The starting design was a 67-residue minibinder that laid its β-strands and loops across thymidylate kinase from a Saprospiraceae bacterium. All structures and binding outcomes described here were computed, not measured.

Target sequence: MWNNQNLHMQRGKFIVFEGIDGSGKTTLSKMLAQELAQNGPRVHWTCEPTHNVIGKMIRSVLTHQLEMNEQSIAALYLADRMDHIQHPDYGMLHQLNAGDHVISDRYYLSSYAYHVPHVSLDWVVDANSIAANVLRPDVIFFIDIDVQTSMDRIARFRTGVDLFENEERITLVHANYQRAIEKIRHEENIVVIDGRKALDEVYAEVKRVADGVFK

Starting design: MEEKIKVRIYKLSKDKLNYLIEIETDDEVTLINIYKDDKGEIKVFVYEIDLHTGIVTVYKVDVDIEL

Modelled complex:
């Protein structure tokens, strides 16, 4: 109570959104960023892979403009992440230390879901410990949907051929998220949100939890 | 400059008028939230995210509805 003055000098809050494609995580993260930006400290919305130098290289790999083996891709994501944390101009840690809030669409939990089994789960968690030890989220919102819901939502924006080509991957990533959460939840503040509801209902639950983080 | 623009429209509520329109370019995302408040008035919020810096800008909106 007598330390209330320290709240004005605290660094900003780091909030991460995770989930499989079609979960609504990206939209929910932008909705939270928009609401927080209306009042109070400055808010940054960001994502991984980033839109900066290393992240652009990753995006070139994902669009088949650059060839790279899967272990190298996993390492490149870690490199992008460390640059994202520590870059002197756009780095999240600099922004948080200035008192700004940062909302990221994906962080290291995504690596634990998407890069397994190309690398082992133990290895990718250990490799990303350098990120976790420097900047751990104040909360990770895992927006949970099942594979069928993911496929149904993705079909609204893509052809059916693309959806069928991704079903096996979505199933694997969904299982990998569950495995990764089980492994790290005792060290991380992970809040599981039922993403199957209408987006305004899902957002209301996200906001209720986020309000607790900002107090 | 010819930029590919992605437009996505989300119905945020089952029962109420509440829409989010997302307009994405390579460098920014513009978000427009249109909803009817509890008094029945149409409200519009517009904001933008710079995809390189992450800076979120909230725009002051002057809504004028013409038929």
């Amino acid at each position: 109570m007598w330390n209330n003055q320290n709240l004005h000098m605290q660094r900003g809050k780091f909030i991460v959104f995770e989930g499989i494609d079609g979960s609504g995580k990206t939209t929910l993260s932008k909705m939270l960023a928009q609401e927080l930006a209306q009042n109070g400290p400055r808010v940054h919305w960001t994502c991984e892979p980033t839109h900066n130098v290393i992240g652009k290289m990753i995006r070139s790999v994902l669009t088949h403009q650059l060839e790279m083996n899967e272990q190298s891709i996993a390492a490149l994501y870690l490199a992008d992440r460390m640059d994202h944390i520590q870059h002197p101009d756009y780095g999240m840690l600099h922004q948080l230390n200035a008192g700004d809030h940062v909302i990221s669409d994906r962080y290291y939990l995504s690596s634990y879901a998407y890069h397994v089994p190309h690398v082992s789960l133990d290895w990718v968690v250990d490799a990303n410990s350098i990120a976790a030890n420097v900047l751990r989220p104040d909360v990770i919102f895992f927006i949970d949907i099942d594979v069928q819901t993911s496929m149904d939502r993705i079909a609204r924006f893509r052809t059916g051929v693309d959806l069928f080509e991704n079903e096996e991957r979505i199933t694997l990533v969904h299982a990998n998220y569950q495995r990764a959460i089980e492994k790290i939840r005792h060290e991380e503040n992970i809040v599981v949100i039922d993403g199957r509801k209408a987006l305004d209902e899902v957002y209301a639950e996200v906001k209720r939890v986020a309000d607790g983080v900002f107090k | 400059m010819e930029e590919k623009i992605k437009v996505r429209i989300y119905k945020l509520s089952k029962d109420k008028l509440n829409y989010l329109i997302e307009i994405e370019t390579d460098d920014e995302v513009t978000l427009i939230n249109i909803y009817k408040d509890d008094k029945g008035e149409i409200k519009v919020f517009v904001y933008e995210i710079d995809l390189h810096t992450g800076i979120v800008t909230v725009y002051k909106v002057d809504v004028d509805i013409e038929l």

Binder strands covered the target's helical face from Thr27 to Gln38, where binder Glu22 formed a salt bridge with target Lys30. Binder Gly54 and Val56 made backbone hydrogen bonds to the target strand spanning Val43 to Trp45, while a binder loop reached target Leu199 and Asp200. Below, residues belong to the binder unless marked as the target's, and each design was built on the current lead.

The Tyr47Phe/Val58Asn design, set against the starting sequence, was predicted to be a stronger binder and became the current lead. Without its hydroxyl, position 47 in strand 4 lost a hydrogen bond to the backbone of target Lys30 but still rested against target Gln34. In strand 5, Asn58 kept valine's contact with target Gln38 but not with Ala37. These losses did not explain the gain.

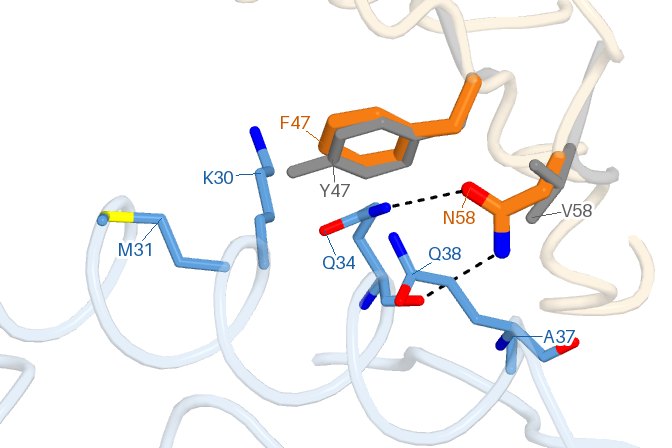
Val58Asn and Tyr47Phe near target Lys30, Gln34, Ala37 and Gln38, with old side chains in gray, new ones in orange and target residues in blue. Each close-up shows one of several predicted models, with close polar atoms joined by dashes; the text follows the consensus of the predictions, so the two can differ.

Taken together, Phe45Tyr and Gly54Ile appeared to disfavor predicted binding strongly. Phe45, in strand 4, had only grazed target Gln34 and Gln38, and Gly54, in strand 5, had paired with the backbone of target Trp45. The variant could not be placed reliably, perhaps because a branched side chain crowded that pairing.

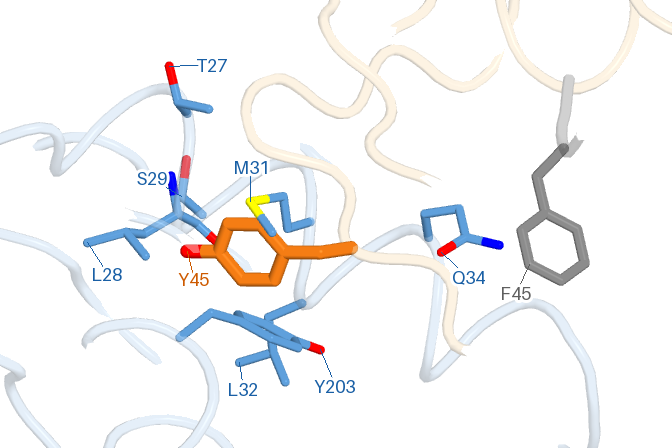
Phe45Tyr, laid onto the earlier design's pose, with target Thr27, Met31 and Gln34.

The Tyr10Lys/Leu12Ile design showed improved predicted binding and was carried forward. In strand 1, Lys10 lay against target Thr27, which tyrosine had by then scarcely reached. In the nearby loop, Ile12 preserved leucine's backbone hydrogen bonds and its contacts with target Met31 and Leu199, and added packing against target Asp200. Either closer fit may have helped.

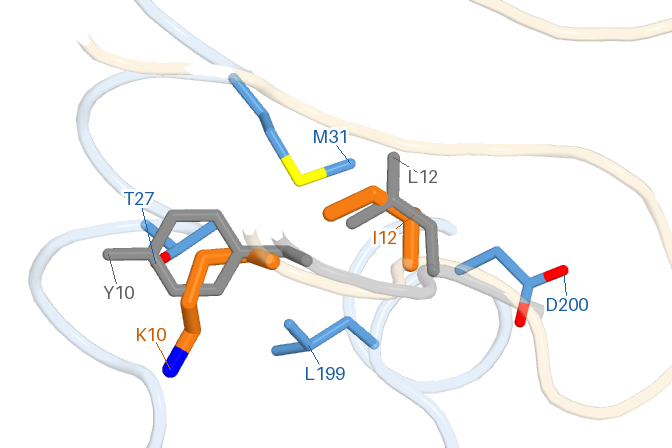
Leu12Ile and Tyr10Lys with target Thr27, Met31, Leu199 and Asp200.

In the model, the Ser13Ala/Asp64Glu form performed on a par with the current lead, which was retained. Ala13 replaced serine's hydrogen bond to target Asp200 with simple packing, suggesting that the bond was dispensable. Loop position 64 made no lasting target contact with either acidic residue.

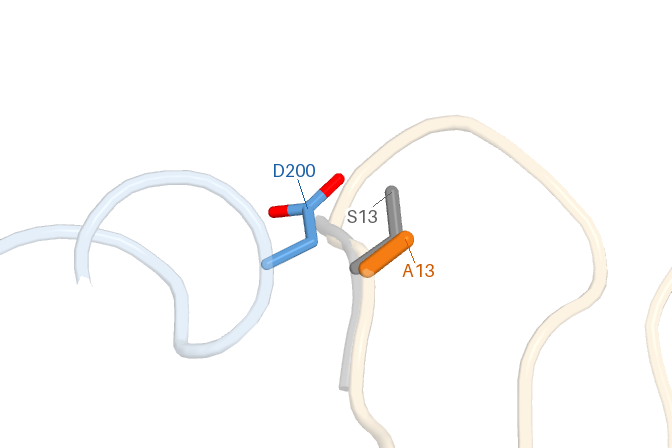
Ser13Ala beside target Asp200.

The Asp15Asn/Lys60Trp design looked like an improvement in predicted binding and became the current lead. Loop position 15 stayed clear of the target, but Trp60 in strand 5 settled against target Gln38, which lysine had not steadily engaged. A broad ring can cover a glutamine side chain, making this the likelier contributor. Asn33 also gained a hydrogen bond to target Gln38, while Ile12 let go of target Leu199.

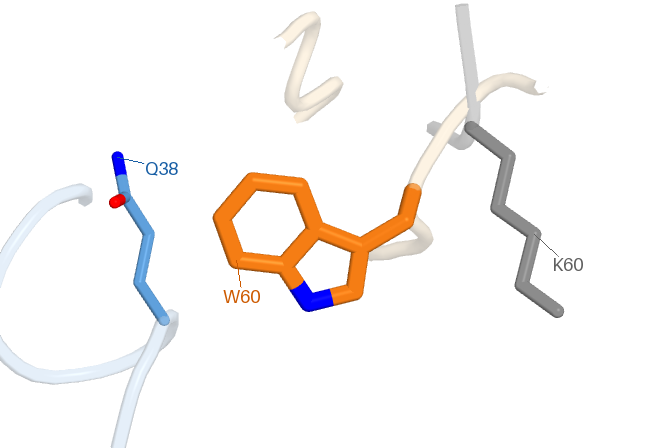
Lys60Trp with target Gln38.

Leu51Gly with Gly54Ser was predicted to render the binder far less potent than the current lead. Leu51, in a loop, had leaned on target His51, and the Gly54 backbone had bonded to target His44. No dependable binding arrangement emerged. Removing the leucine side chain or restricting glycine's backbone freedom could each have unsettled this region.

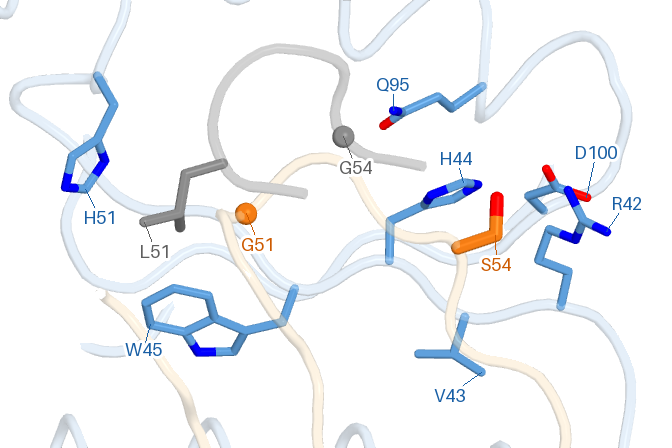
Leu51Gly and Gly54Ser, laid onto the earlier design's pose, with target His44, Trp45 and His51.

The Lys10Arg/Phe45Tyr design, set against the current lead, was a much weaker predicted binder. Arg10 added a hydrogen bond to target Thr27 and reached target Leu199. Tyr45 bonded to the backbone of target Gln34 but gave up phenylalanine's contact with target Ala37. Leu20, Leu31 and Asn33 all lost touch with target Gln34, so the new bonds may have come at the expense of wider packing.

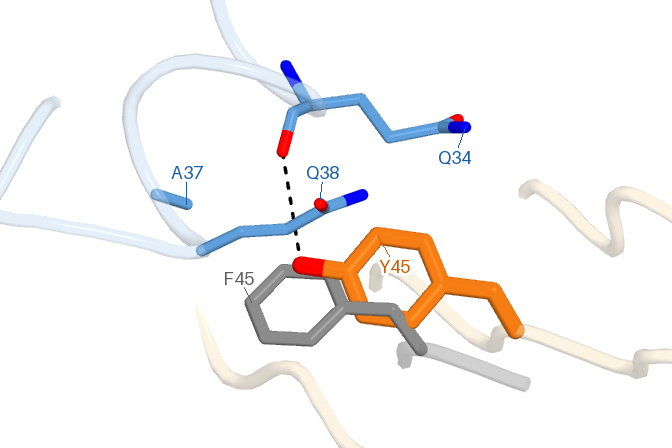
Phe45Tyr with target Gln34, Ala37 and Gln38.

As a pair, Glu22Gln and Gly54Thr appeared to disfavor modelled binding heavily. Neutral Gln22, in strand 2, lost the salt bridge to target Lys30 and only brushed that residue. Thr54 kept the backbone bond to target His44 and added hydrogen bonds to target His44 and Gln95, yet Asn33 withdrew from target Gln34 and Gln38. The added polar contacts apparently could not offset the losses.

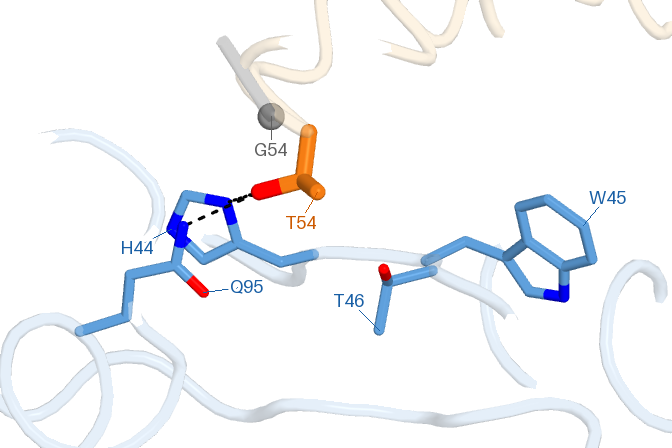
Gly54Thr with target His44, Trp45, Thr46 and Gln95.

The Val29Ile/Val56Ser design showed improved computed binding and was adopted as the current lead. Val29, in strand 3, had just skimmed target Lys30, whereas the larger isoleucine met target Trp45. Val56 had by then sat loosely along the target strand; Ser56 lay against target His44 and hydrogen-bonded to it and to the backbone of target Trp45. Gly54 lost its bond to target His44, but Phe47 reached target Val43. A small polar residue probably suited the exposed backbone, although its effect was not separated from that of Ile29.

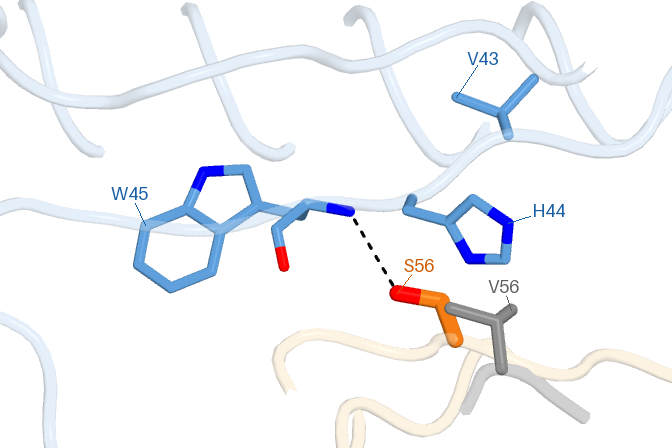
Val56Ser with target Val43, His44 and Trp45.

Against the target, the Phe45Ile/Thr53Val form was predicted to perform far worse than the current lead. Phe45 had spanned target Gln34, Ala37 and Gln38, and loop residue Thr53 had touched target Tyr90. The variant's position was uncertain. Isoleucine may have lacked the ring's reach, while valine kept threonine's shape but removed its hydroxyl.

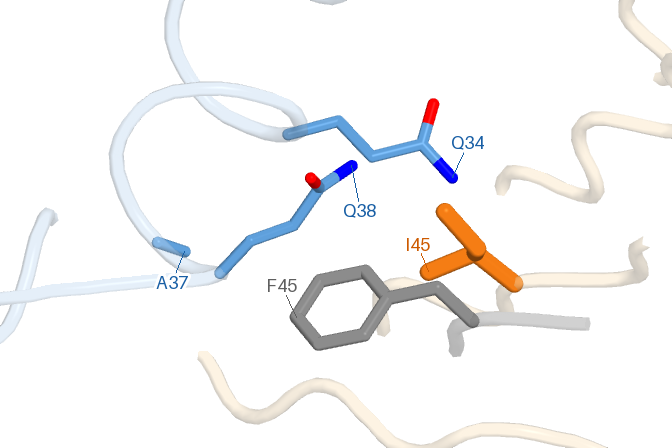
Phe45Ile with target Gln34, Ala37 and Gln38.

The Glu22Ala/Phe47Met design looked like a large step backward in the predictions, and no trustworthy complex was obtained. Alanine could not form the salt bridge with target Lys30. Flexible methionine replaced a ring that had bridged target Ala33, Gln34 and Ala37 on the helix and target Val43 and Trp45 on the strand. Either loss might have sufficed.

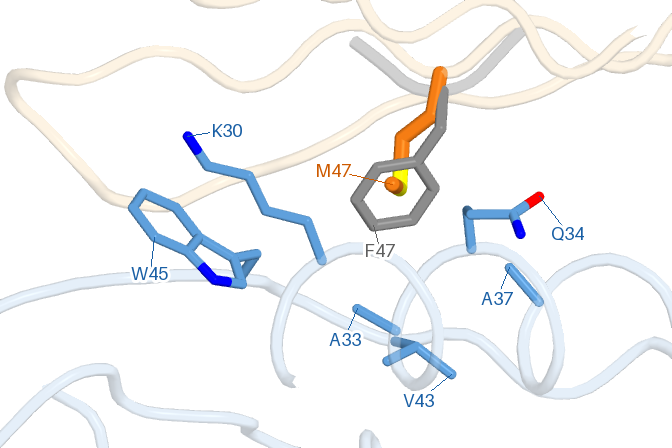
Phe47Met, laid onto the earlier design's pose, with target Ala33, Gln34, Ala37, Val43 and Trp45.

Phe47Leu with Leu51Val was expected to make the binder much less potent than the current lead. Val51 still touched target His51, but Leu47 retained only target Ala33 and Gln34, losing Ala37, Val43 and Trp45. Ser56 also lost its bond to target Trp45. Hydrophobicity alone seemed insufficient at position 47 without the ring's length and flat face.

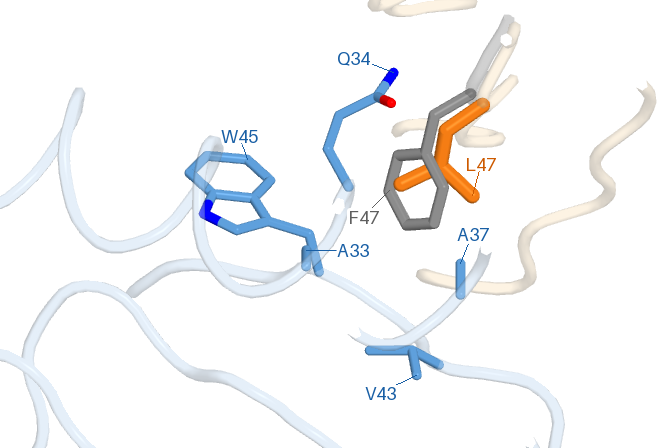
Phe47Leu with target Ala33, Gln34, Ala37, Val43 and Trp45.

Compared with the current lead, the Phe45Tyr/Phe47His design was predicted to be a far weaker binder. Both positions stayed aromatic, but the model found no convincing placement. Polar groups were plausibly unwelcome where the phenylalanines had covered target Ala37 and its neighbors, and histidine's smaller ring may also have left a gap.

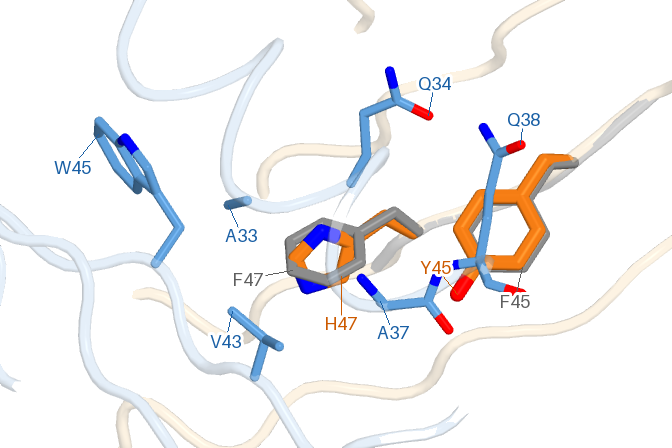
Phe47His and Phe45Tyr, laid onto the earlier design's pose, with target Gln34, Ala37, Gln38, Val43 and Trp45.

In combination, Ile12Tyr and Phe45Tyr appeared to disfavor predicted binding sharply. Tyr12 maintained isoleucine's contact with target Met31. Tyr45 bonded to the backbone of target Gln34 and Gln38 but again left Ala37, and Leu20 and Asn33 lost their hold on the same target helix. Although never tested alone, Phe45Tyr had now accompanied large losses with four different partners, suggesting that its hydroxyl disturbed the fit.

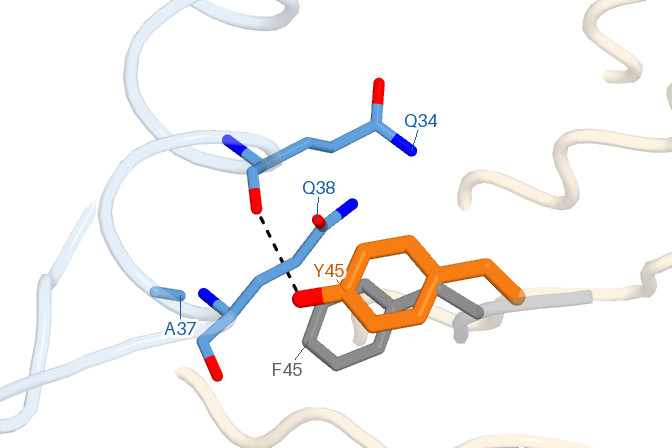
Phe45Tyr with target Gln34, Ala37 and Gln38.

The Ser13Leu/Glu22Lys design showed greatly reduced predicted binding and could not be positioned with confidence. Ser13 had been only marginally in contact with target Asp200, whereas Lys22 put a positive charge where glutamate had paired with target Lys30. Charge reversal was the likelier cause, consistent with the glutamine and alanine designs, though leucine's bulk may have contributed.

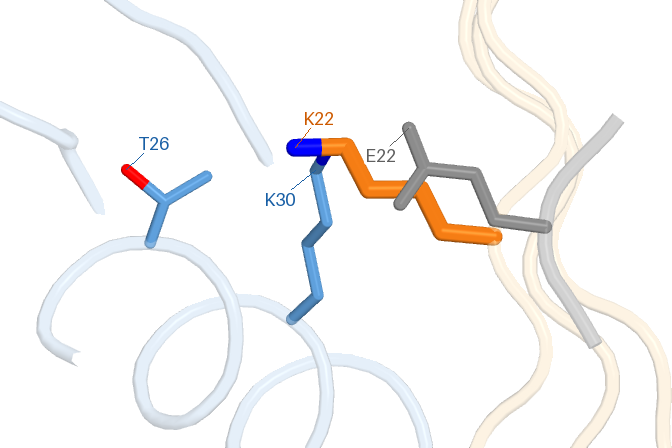
Glu22Lys, laid onto the earlier design's pose, with target Thr26 and Lys30.

The Phe47Tyr/Leu51Gln form performed worse than the current lead in the model. Tyr47 kept all of phenylalanine's partners and added hydrogen bonds to the backbone of target Val43 and Trp45, and Gln51 remained against target His51. Phe45, however, lost target Gln34. The contacts did not fully explain the decline; the cost of burying polar groups was one possibility.

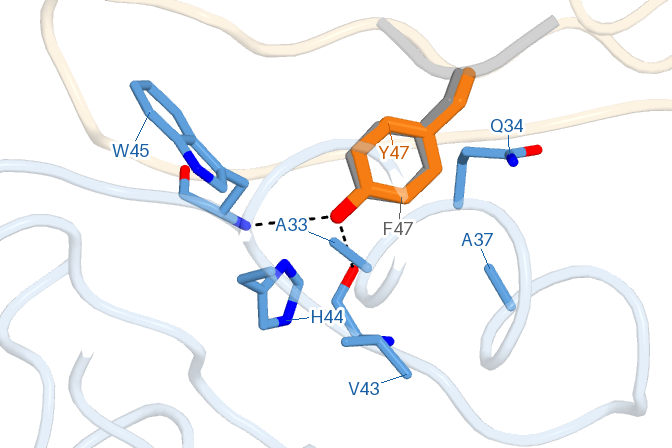
Phe47Tyr with target Ala33, Gln34, Ala37, Val43, His44 and Trp45.

The Ile29Arg/Thr53Phe design looked like a major setback for predicted binding and gave no reliable complex. A long, charged arginine replaced the isoleucine that had lain against target Trp45, and a bulky ring replaced the threonine beside target Tyr90. Lost hydrophobic packing or crowding at the loop could have been responsible.

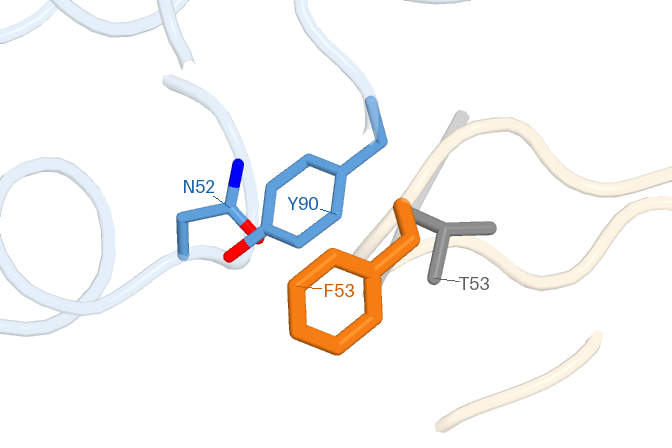
Thr53Phe, laid onto the earlier design's pose, with target Asn52 and Tyr90.

The best design overall was therefore the lead established by Val29Ile/Val56Ser, which also carried Tyr10Lys, Leu12Ile, Asp15Asn, Tyr47Phe, Val58Asn and Lys60Trp. It was predicted to bind far better than the starting design, with a confidently modelled interface.

Final design: MEEKIKVRIKKISKNKLNYLIEIETDDEITLINIYKDDKGEIKVFVFEIDLHTGISTNYWVDVDIEL

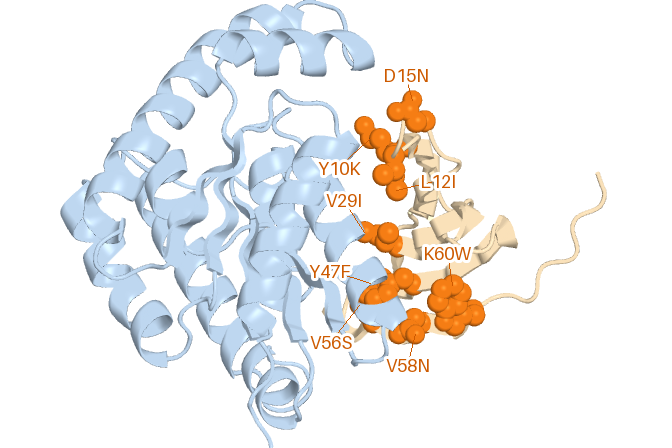
The whole final complex, with the target in pale blue, the binder in pale orange and side chains that differ from the start as orange spheres.

Because substitutions came in pairs, preferences at single positions remained inferences. The predictions favored phenylalanine at binder positions 45 and 47, covering the target helix around Gln34 and Ala37, with Phe47 extending to target Val43 and Trp45. They favored an acidic residue at 22 opposite target Lys30, isoleucine at 29 against target Trp45, and a broad ring at 60 over target Gln38, which Asn33 and Tyr35 also hydrogen-bonded. Along the target strand and adjoining loops, they favored a small hydrogen-bonding serine at 56, glycine at 54, and retention of Leu51 and Thr53. They disfavored polar or non-aromatic replacements for either phenylalanine, any side chain tried at 54, and loss or reversal of the charge at 22. Extra hydrogen bonds repeatedly went unrewarded when packing against the target helix was lost.